# Fitting a minibinder to a laccase domain-containing protein

The surface this minibinder covers, on a laccase domain-containing protein from Acidobacteriota, is built mostly from loops. It includes a lysine flanked by arginines and small hydrophobic side chains, a region around a histidine and a cysteine, and a patch formed by a tyrosine and a valine.

Target sequence: MLQPTVRSPFPLTWGFSTRLDDPSILPRVRLKQVHGCGVVPATGGIQAADGIWTREPGCAVGVRVADCVPVLLAGLTPQGPWAAALHAGWRGAVAGILRQGVAVFRSQGGRPGDLVWALGPAILKCHFEVGGEVLDAAAQDPAWNDALATPGPRGKPHLDLHGFLRAQALDLGMDPGKDGTVARCTYCEPELLYSYRRGDVEGRQWGWVRIG

Starting binder, 94 residues: QEVREISAAEAKRLLRKLLRESKPIVKIEGDEIELTFDDAGVDADFFRQDGETYVVFADANDDDTDIDPEIAKYLLVQYRVPGLTLDDVRDLLR

A model of the two together, with the target as the first chain:
């Protein structure tokens, strides 16, 4: 289990699973991820969305990934602790999954600067080769900067999806001093992490969070 | 969360279309049948909940695979499918 490098101001259990972890410890809440930007409250049922949040102590929420970025958010609101897990692929990042997660926190009376947060293991810029249509879509985002796309060894660009999401986080007013990101490349570490781009069609790691 | 409705006939038509074009990876677990059509770039997940059958169509991965425009119309949304059973889905997979 890989842990965010930041401490929560309230009792919080969170992490990013690896292929070495016992899957029986992972959340039972079933999210059908669609690479959109929908963020929903945990209700115990199956839901089609890419983010899930809770304020219920002991309620674990999570997302499944293999190359896409798992994003964990936690913070205090006037009604108490709040926590969320978001699934951010490049389509979700462009569609605004992080903006929607923060918008939910604001709707609960939270302030973005009070969030502790972490981007989890994902395909990093060292291996995330993309086509021009991906870059064209991402470049329309107000948080985009050209340094997020770099030349790759095959003459095609690589996208820094972690960097893109961090730029969005900062633009939203999230505190860089409360960033607990685990910058591990799923493609680079086949013994520890699943990567869809590397050929792991079925294996997934979880990003998950529980209040308490 | 947006939930819409499609007929059992339409859901079967979409599934038959995917099956003609690609061989899925099939994962069956309790009241869920999860289908990954890697060549088509699409997941089709069927499940039972609260006495009803639902389907979700989603991108199978986060890459630049072109998805058939006819399937793309059903992405991002959960569909209630009145009258469809999971046995109907299993029968089409055989």

Each mutant is compared with the template, meaning the best design so far, and every substitution is in the binder. All structures and binding effects here are computed estimates that await experimental confirmation.

## The strands and loops facing the target

What happens to binding if we go with E32N+L76G?

Prediction: It improves greatly, and this mutant becomes the template. On the binder's second strand, E32 forms salt bridges with target R30 and K32 and touches I46, whereas N32 simply hydrogen-bonds to K32. In a binder loop, G76 gives up most of the leucine's contact with target V34, and binder D59 loses its salt bridge to target R91. These losses don't explain the gain, and neither substitution can be credited alone.

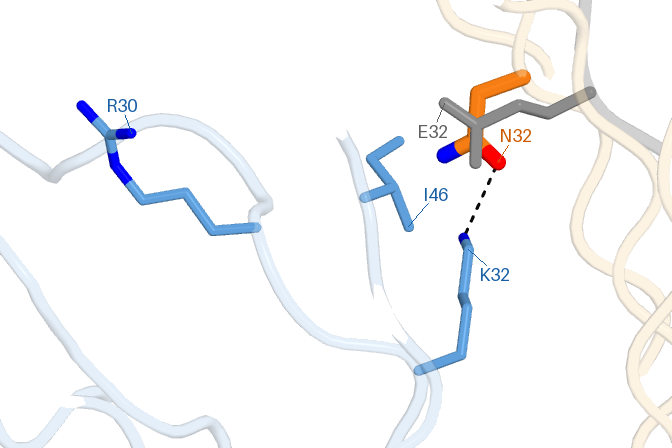
E32N beside target R30, K32 and I46, with the old side chain gray, the new one orange and the target's residues blue. Only one of the repeated predictions is pictured each time, with dashes for its possible hydrogen bonds; the text counts only contacts that most of the models share.

How would T36F+D62R change the interaction with the target?

Prediction: It would weaken it severely. Binder loop residue D62 nestles against target H35, G89 and W90 and pairs with R91. Arginine trades this for contact with target Y196 and a backbone hydrogen bond to R91. On strand two, T36 only grazes the target, and F36 finds no stable partner. A positive charge near target R91 is a plausible culprit, though the phenylalanine may contribute.

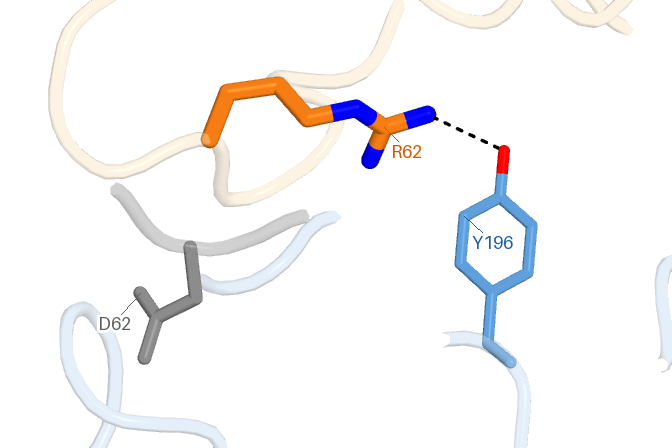
D62R near target Y196, with the old binder laid onto the new pose.

What's the call on A58V+N61F: keep, cut, or indifferent?

Prediction: Cut; binding worsens sharply. Binder position 58, on strand four, still meets target V34, and loop position 61 still meets Y196, adding a backbone hydrogen bond to R91. However, binder V56, D62 and D63 lose contacts with target A48, G89 and R91, respectively. The added bulk may nudge these neighbours out of place.

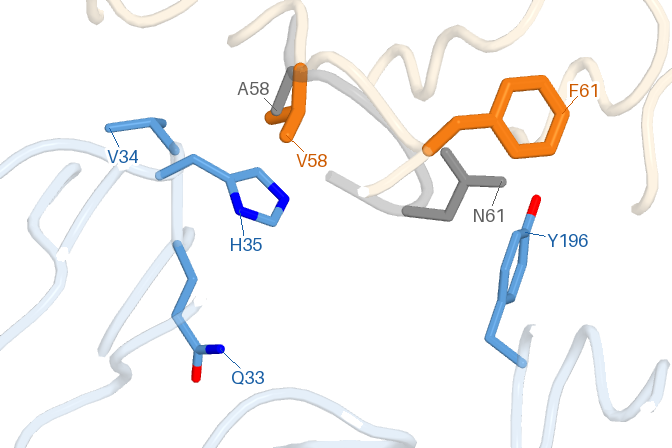
A58V+N61F with target Q33, V34, H35 and Y196.

Should we expect I25V+F47V to leave binding intact, or change it?

Prediction: Change it, much for the worse. In the template, I25 on strand one rests against target V201 and E202, while F47 on strand three covers target K32 and I46. Shrinking both probably removes useful hydrophobic packing, but the mutant cannot be placed reliably, so its contacts are unknown.

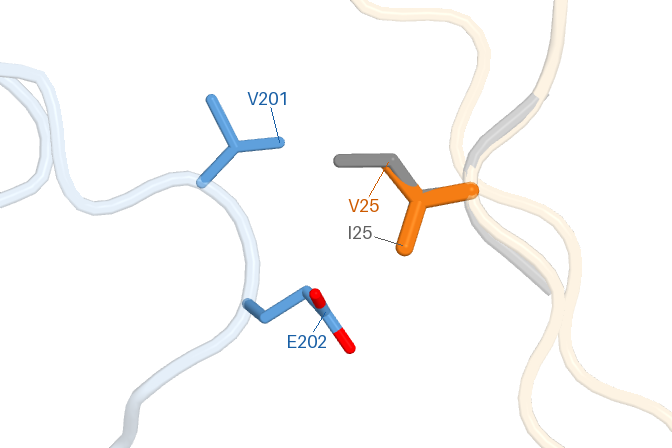
I25V near target V201 and E202, with the mutant laid onto the template's pose.

What's the verdict on T36K+Q78Y?

Prediction: Unfavourable, with far weaker binding. Binder T36 skims target Y196 and V201, and loop residue Q78 hydrogen-bonds to the backbone of target A48. The new charge or the bulky ring might fit poorly, but this mutant's modelled arrangement is too uncertain to say.

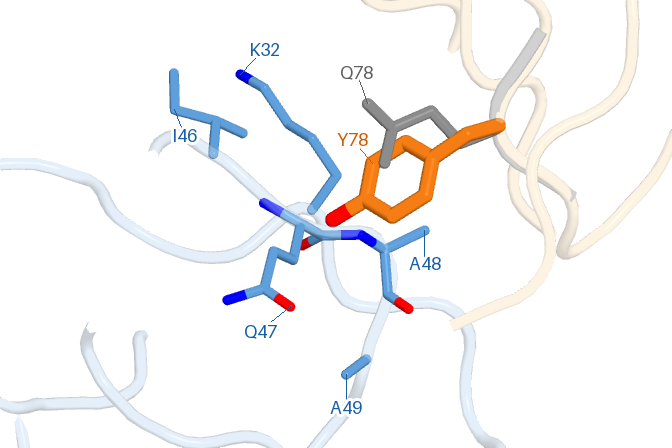
Q78Y near target K32, I46, Q47 and A48, with the mutant overlaid on the template's pose.

## Around target V201, H35 and A48

What happens to binding with D38P?

Prediction: It improves, and P38 joins the template. In this binder loop, aspartate hydrogen-bonds to target Y196 and leans on V201. Proline keeps only the V201 contact. Its nonpolar ring probably suits the valine better than a charge does, and it may also stiffen the loop.

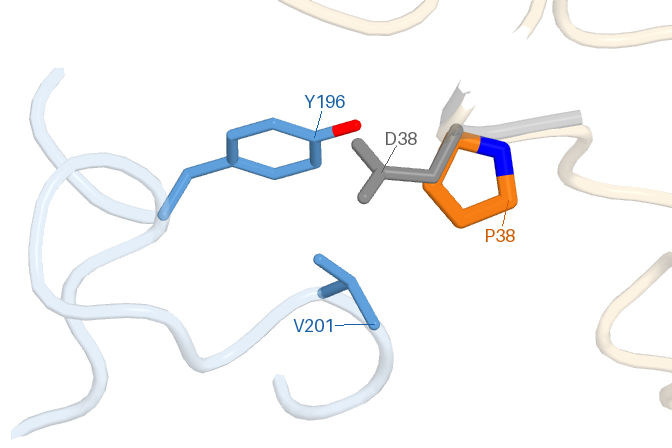
D38P with target Y196 and V201.

How would D59P+Q78M change the interaction?

Prediction: It would strengthen it, so both substitutions carry forward. On strand four, D59 hardly reaches target H35, while P59 sits against it and makes a backbone hydrogen bond to it. M78 loses the glutamine's hydrogen bond to the backbone of target A48, but binder Q1 picks one up there. The closer fit at H35 is an appealing explanation, although neither substitution is tested alone.

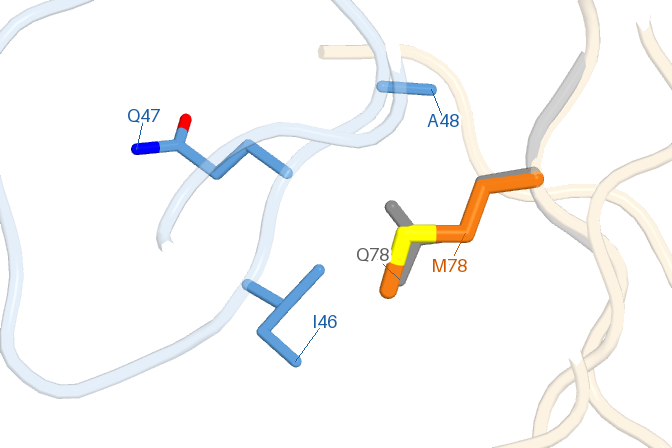
Q78M with target I46, Q47 and A48.

Keep, cut, or indifferent on Q1L?

Prediction: Indifferent; binding is about flat, and Q1 stays. The binder's first residue exchanges its hydrogen bond and packing at target A48 for a hydrophobic contact with target V40. The two arrangements may be worth about the same, or this chain end may matter little.

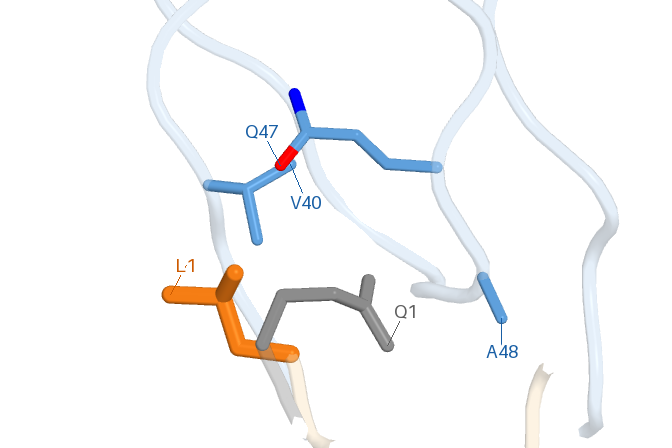
Q1L with target V40, Q47 and A48.

Should we expect I25L to leave binding intact, or change it?

Prediction: Leave it essentially intact, with no change of template. Leucine holds on to target V201 but not E202. Nearby, binder K27 also lets go of E202 and lies near the like-charged target R64. Hydrophobic cover for V201 seems to matter more than the E202 contacts.

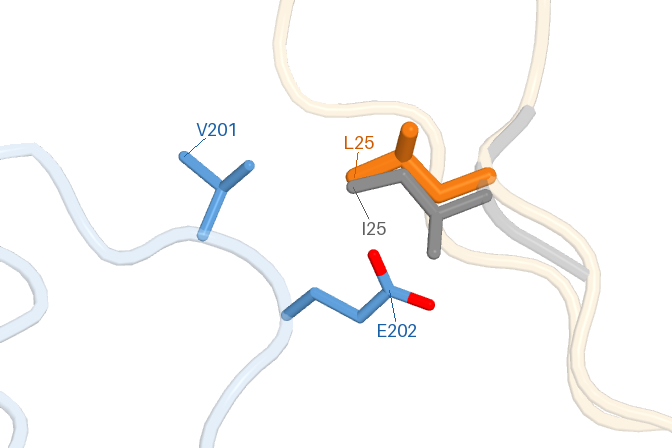
I25L with target V201 and E202.

## Target K32 and the Y196 patch

What's the verdict on E34M+N61M?

Prediction: Unfavourable, with weaker binding. Binder E34, on strand two, forms salt bridges with target K32 and R64, whereas uncharged methionine merely brushes K32. M61 keeps the contact with target Y196 and adds A66. Binder K27 and P38 lose their hold on target E202 and V201. The missing salt bridges are a likely cause, though this pair cannot establish that.

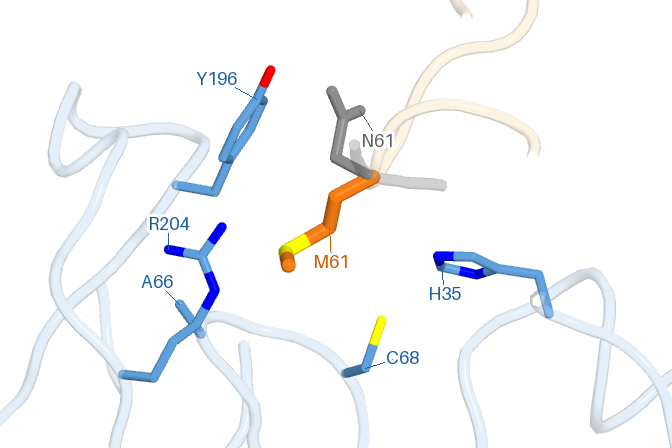
N61M with target H35, A66, C68, Y196 and R204.

What happens to binding if we go with I25V+N61H?

Prediction: Nothing really; it's roughly unchanged, and the template stands. V25 retains the isoleucine's contacts with target V201 and E202, and H61 lies against target Y196 as asparagine does. Binder T36 now reaches V201 too. Since valine is tolerated here, F47V looks the likelier problem in I25V+F47V, although the template has changed in between.

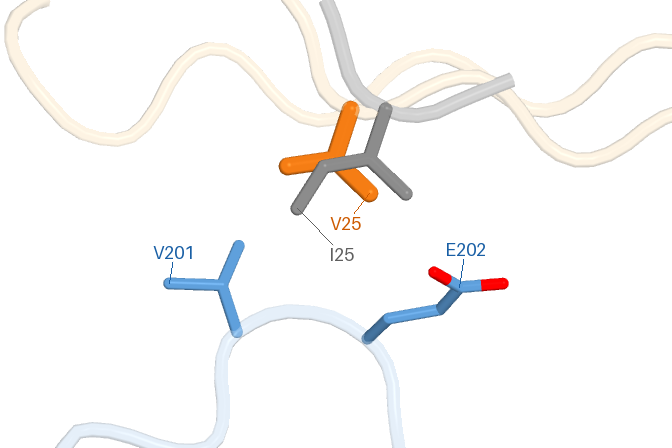
I25V with target V201 and E202.

How would F47W change the interaction?

Prediction: It likely wouldn't, so F47 remains. Tryptophan covers target K32 and I46 just as phenylalanine does. Either ring offers a broad face to the lysine's carbon chain and the isoleucine, and extra size apparently adds nothing.

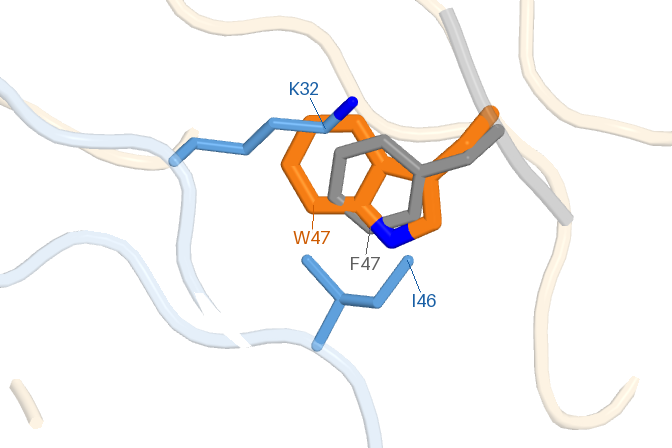
F47W with target K32 and I46.

## The C68 region and the basic patch

What's the call on P59L+D62Y: keep, cut, or indifferent?

Prediction: Indifferent; binding is about level, and neither is adopted. Binder position 59 switches from target H35 to R91. Y62 loses the aspartate's hydrogen bond to H35 but gains one to target D67, stays against C68 and W90, and reaches F128 and R197. The new contacts may offset the lost ones, suggesting that a negative charge is not essential here.

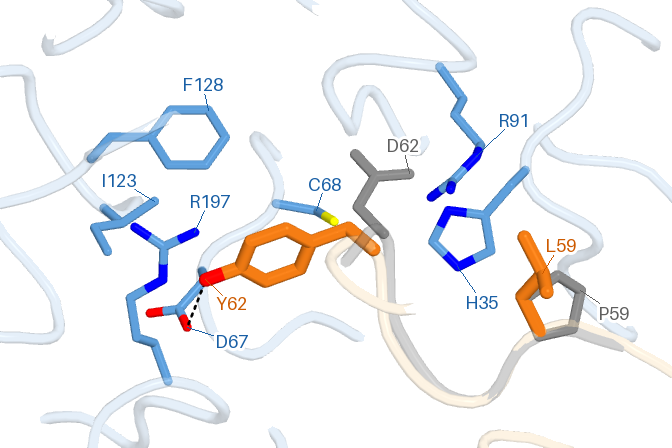
P59L+D62Y with target H35, D67, C68, R91, F128 and R197.

Should we expect A60L+D62Y to leave binding intact, or change it?

Prediction: Change it, very much for the worse. This time Y62 only skirts target W90, R91 and R197, giving up the aspartate's hydrogen bonds and close fit. Loop residue L60, like alanine, makes little contact, and binder K27 and P38 slip off target E202 and V201. The tyrosine's fit seems to depend on its neighbours: L60 may distort the loop, or the retained P59 may keep it from adjusting.

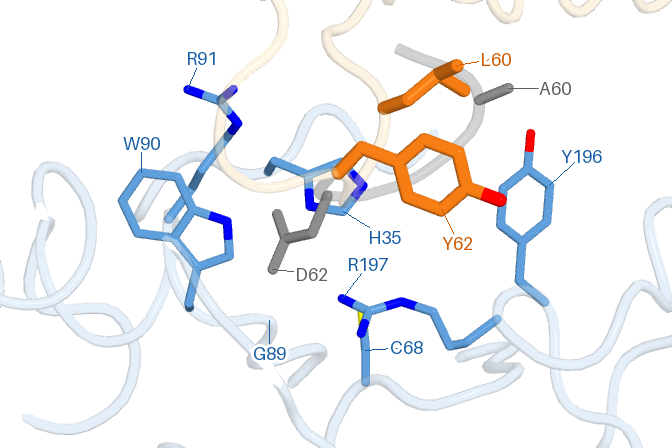
A60L+D62Y with target H35, C68, W90, R91 and R197.

What's the verdict on E34Q?

Prediction: Unfavourable, with weaker binding. Glutamine has nearly the shape of glutamate but no charge, and the salt bridges to target K32 and R64 vanish with nothing lasting in their place. Binder K27 and P59 also lose hydrogen bonds to target E202 and H35. Together with E34M+N61M, this points to charge as the useful feature at binder position 34.

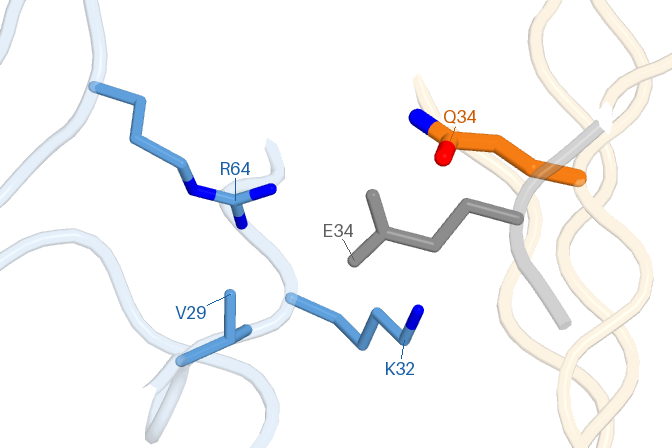
E34Q with target V29, K32 and R64.

## What this target wants from a binder

The best design carries E32N+D38P+D59P+L76G+Q78M. It is predicted to bind far better than the start, with a confidently modelled interface.

Final sequence: QEVREISAAEAKRLLRKLLRESKPIVKIEGDNIELTFPDAGVDADFFRQDGETYVVFAPANDDDTDIDPEIAKYLGVMYRVPGLTLDDVRDLLR

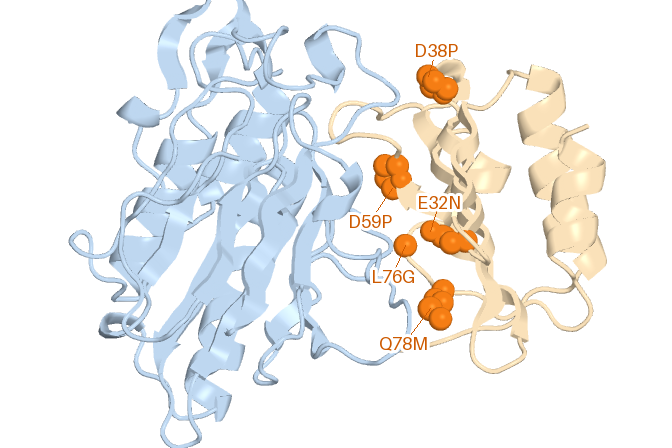
The whole final complex, with the target pale blue, the binder pale orange and side chains that differ from the start as orange spheres.

The predictions favour surrounding target K32 with an acid at binder position 34, which also reaches target R64, and an aromatic ring at 47, either phenylalanine or tryptophan. Binder D45, Q49 and V56 complete this patch but are untested. Opposite target V201, the predictions favour proline at 38 and accept several aliphatic side chains at 25. N32 with G76, and P59 with M78, are supported as pairs.

Around target H35, C68 and W90, aspartate at binder position 62 supplies a network of hydrogen bonds, while tyrosine matches it only alongside L59. Asparagine or histidine serves at 61, against target Y196.

The predictions argue against neutralising binder E34 or shrinking positions 25 and 47 together. They also disfavour the bulky loop-region combinations A58V+N61F and A60L+D62Y, and both pairs that enlarge position 36 and add a positive charge, T36F+D62R and T36K+Q78Y.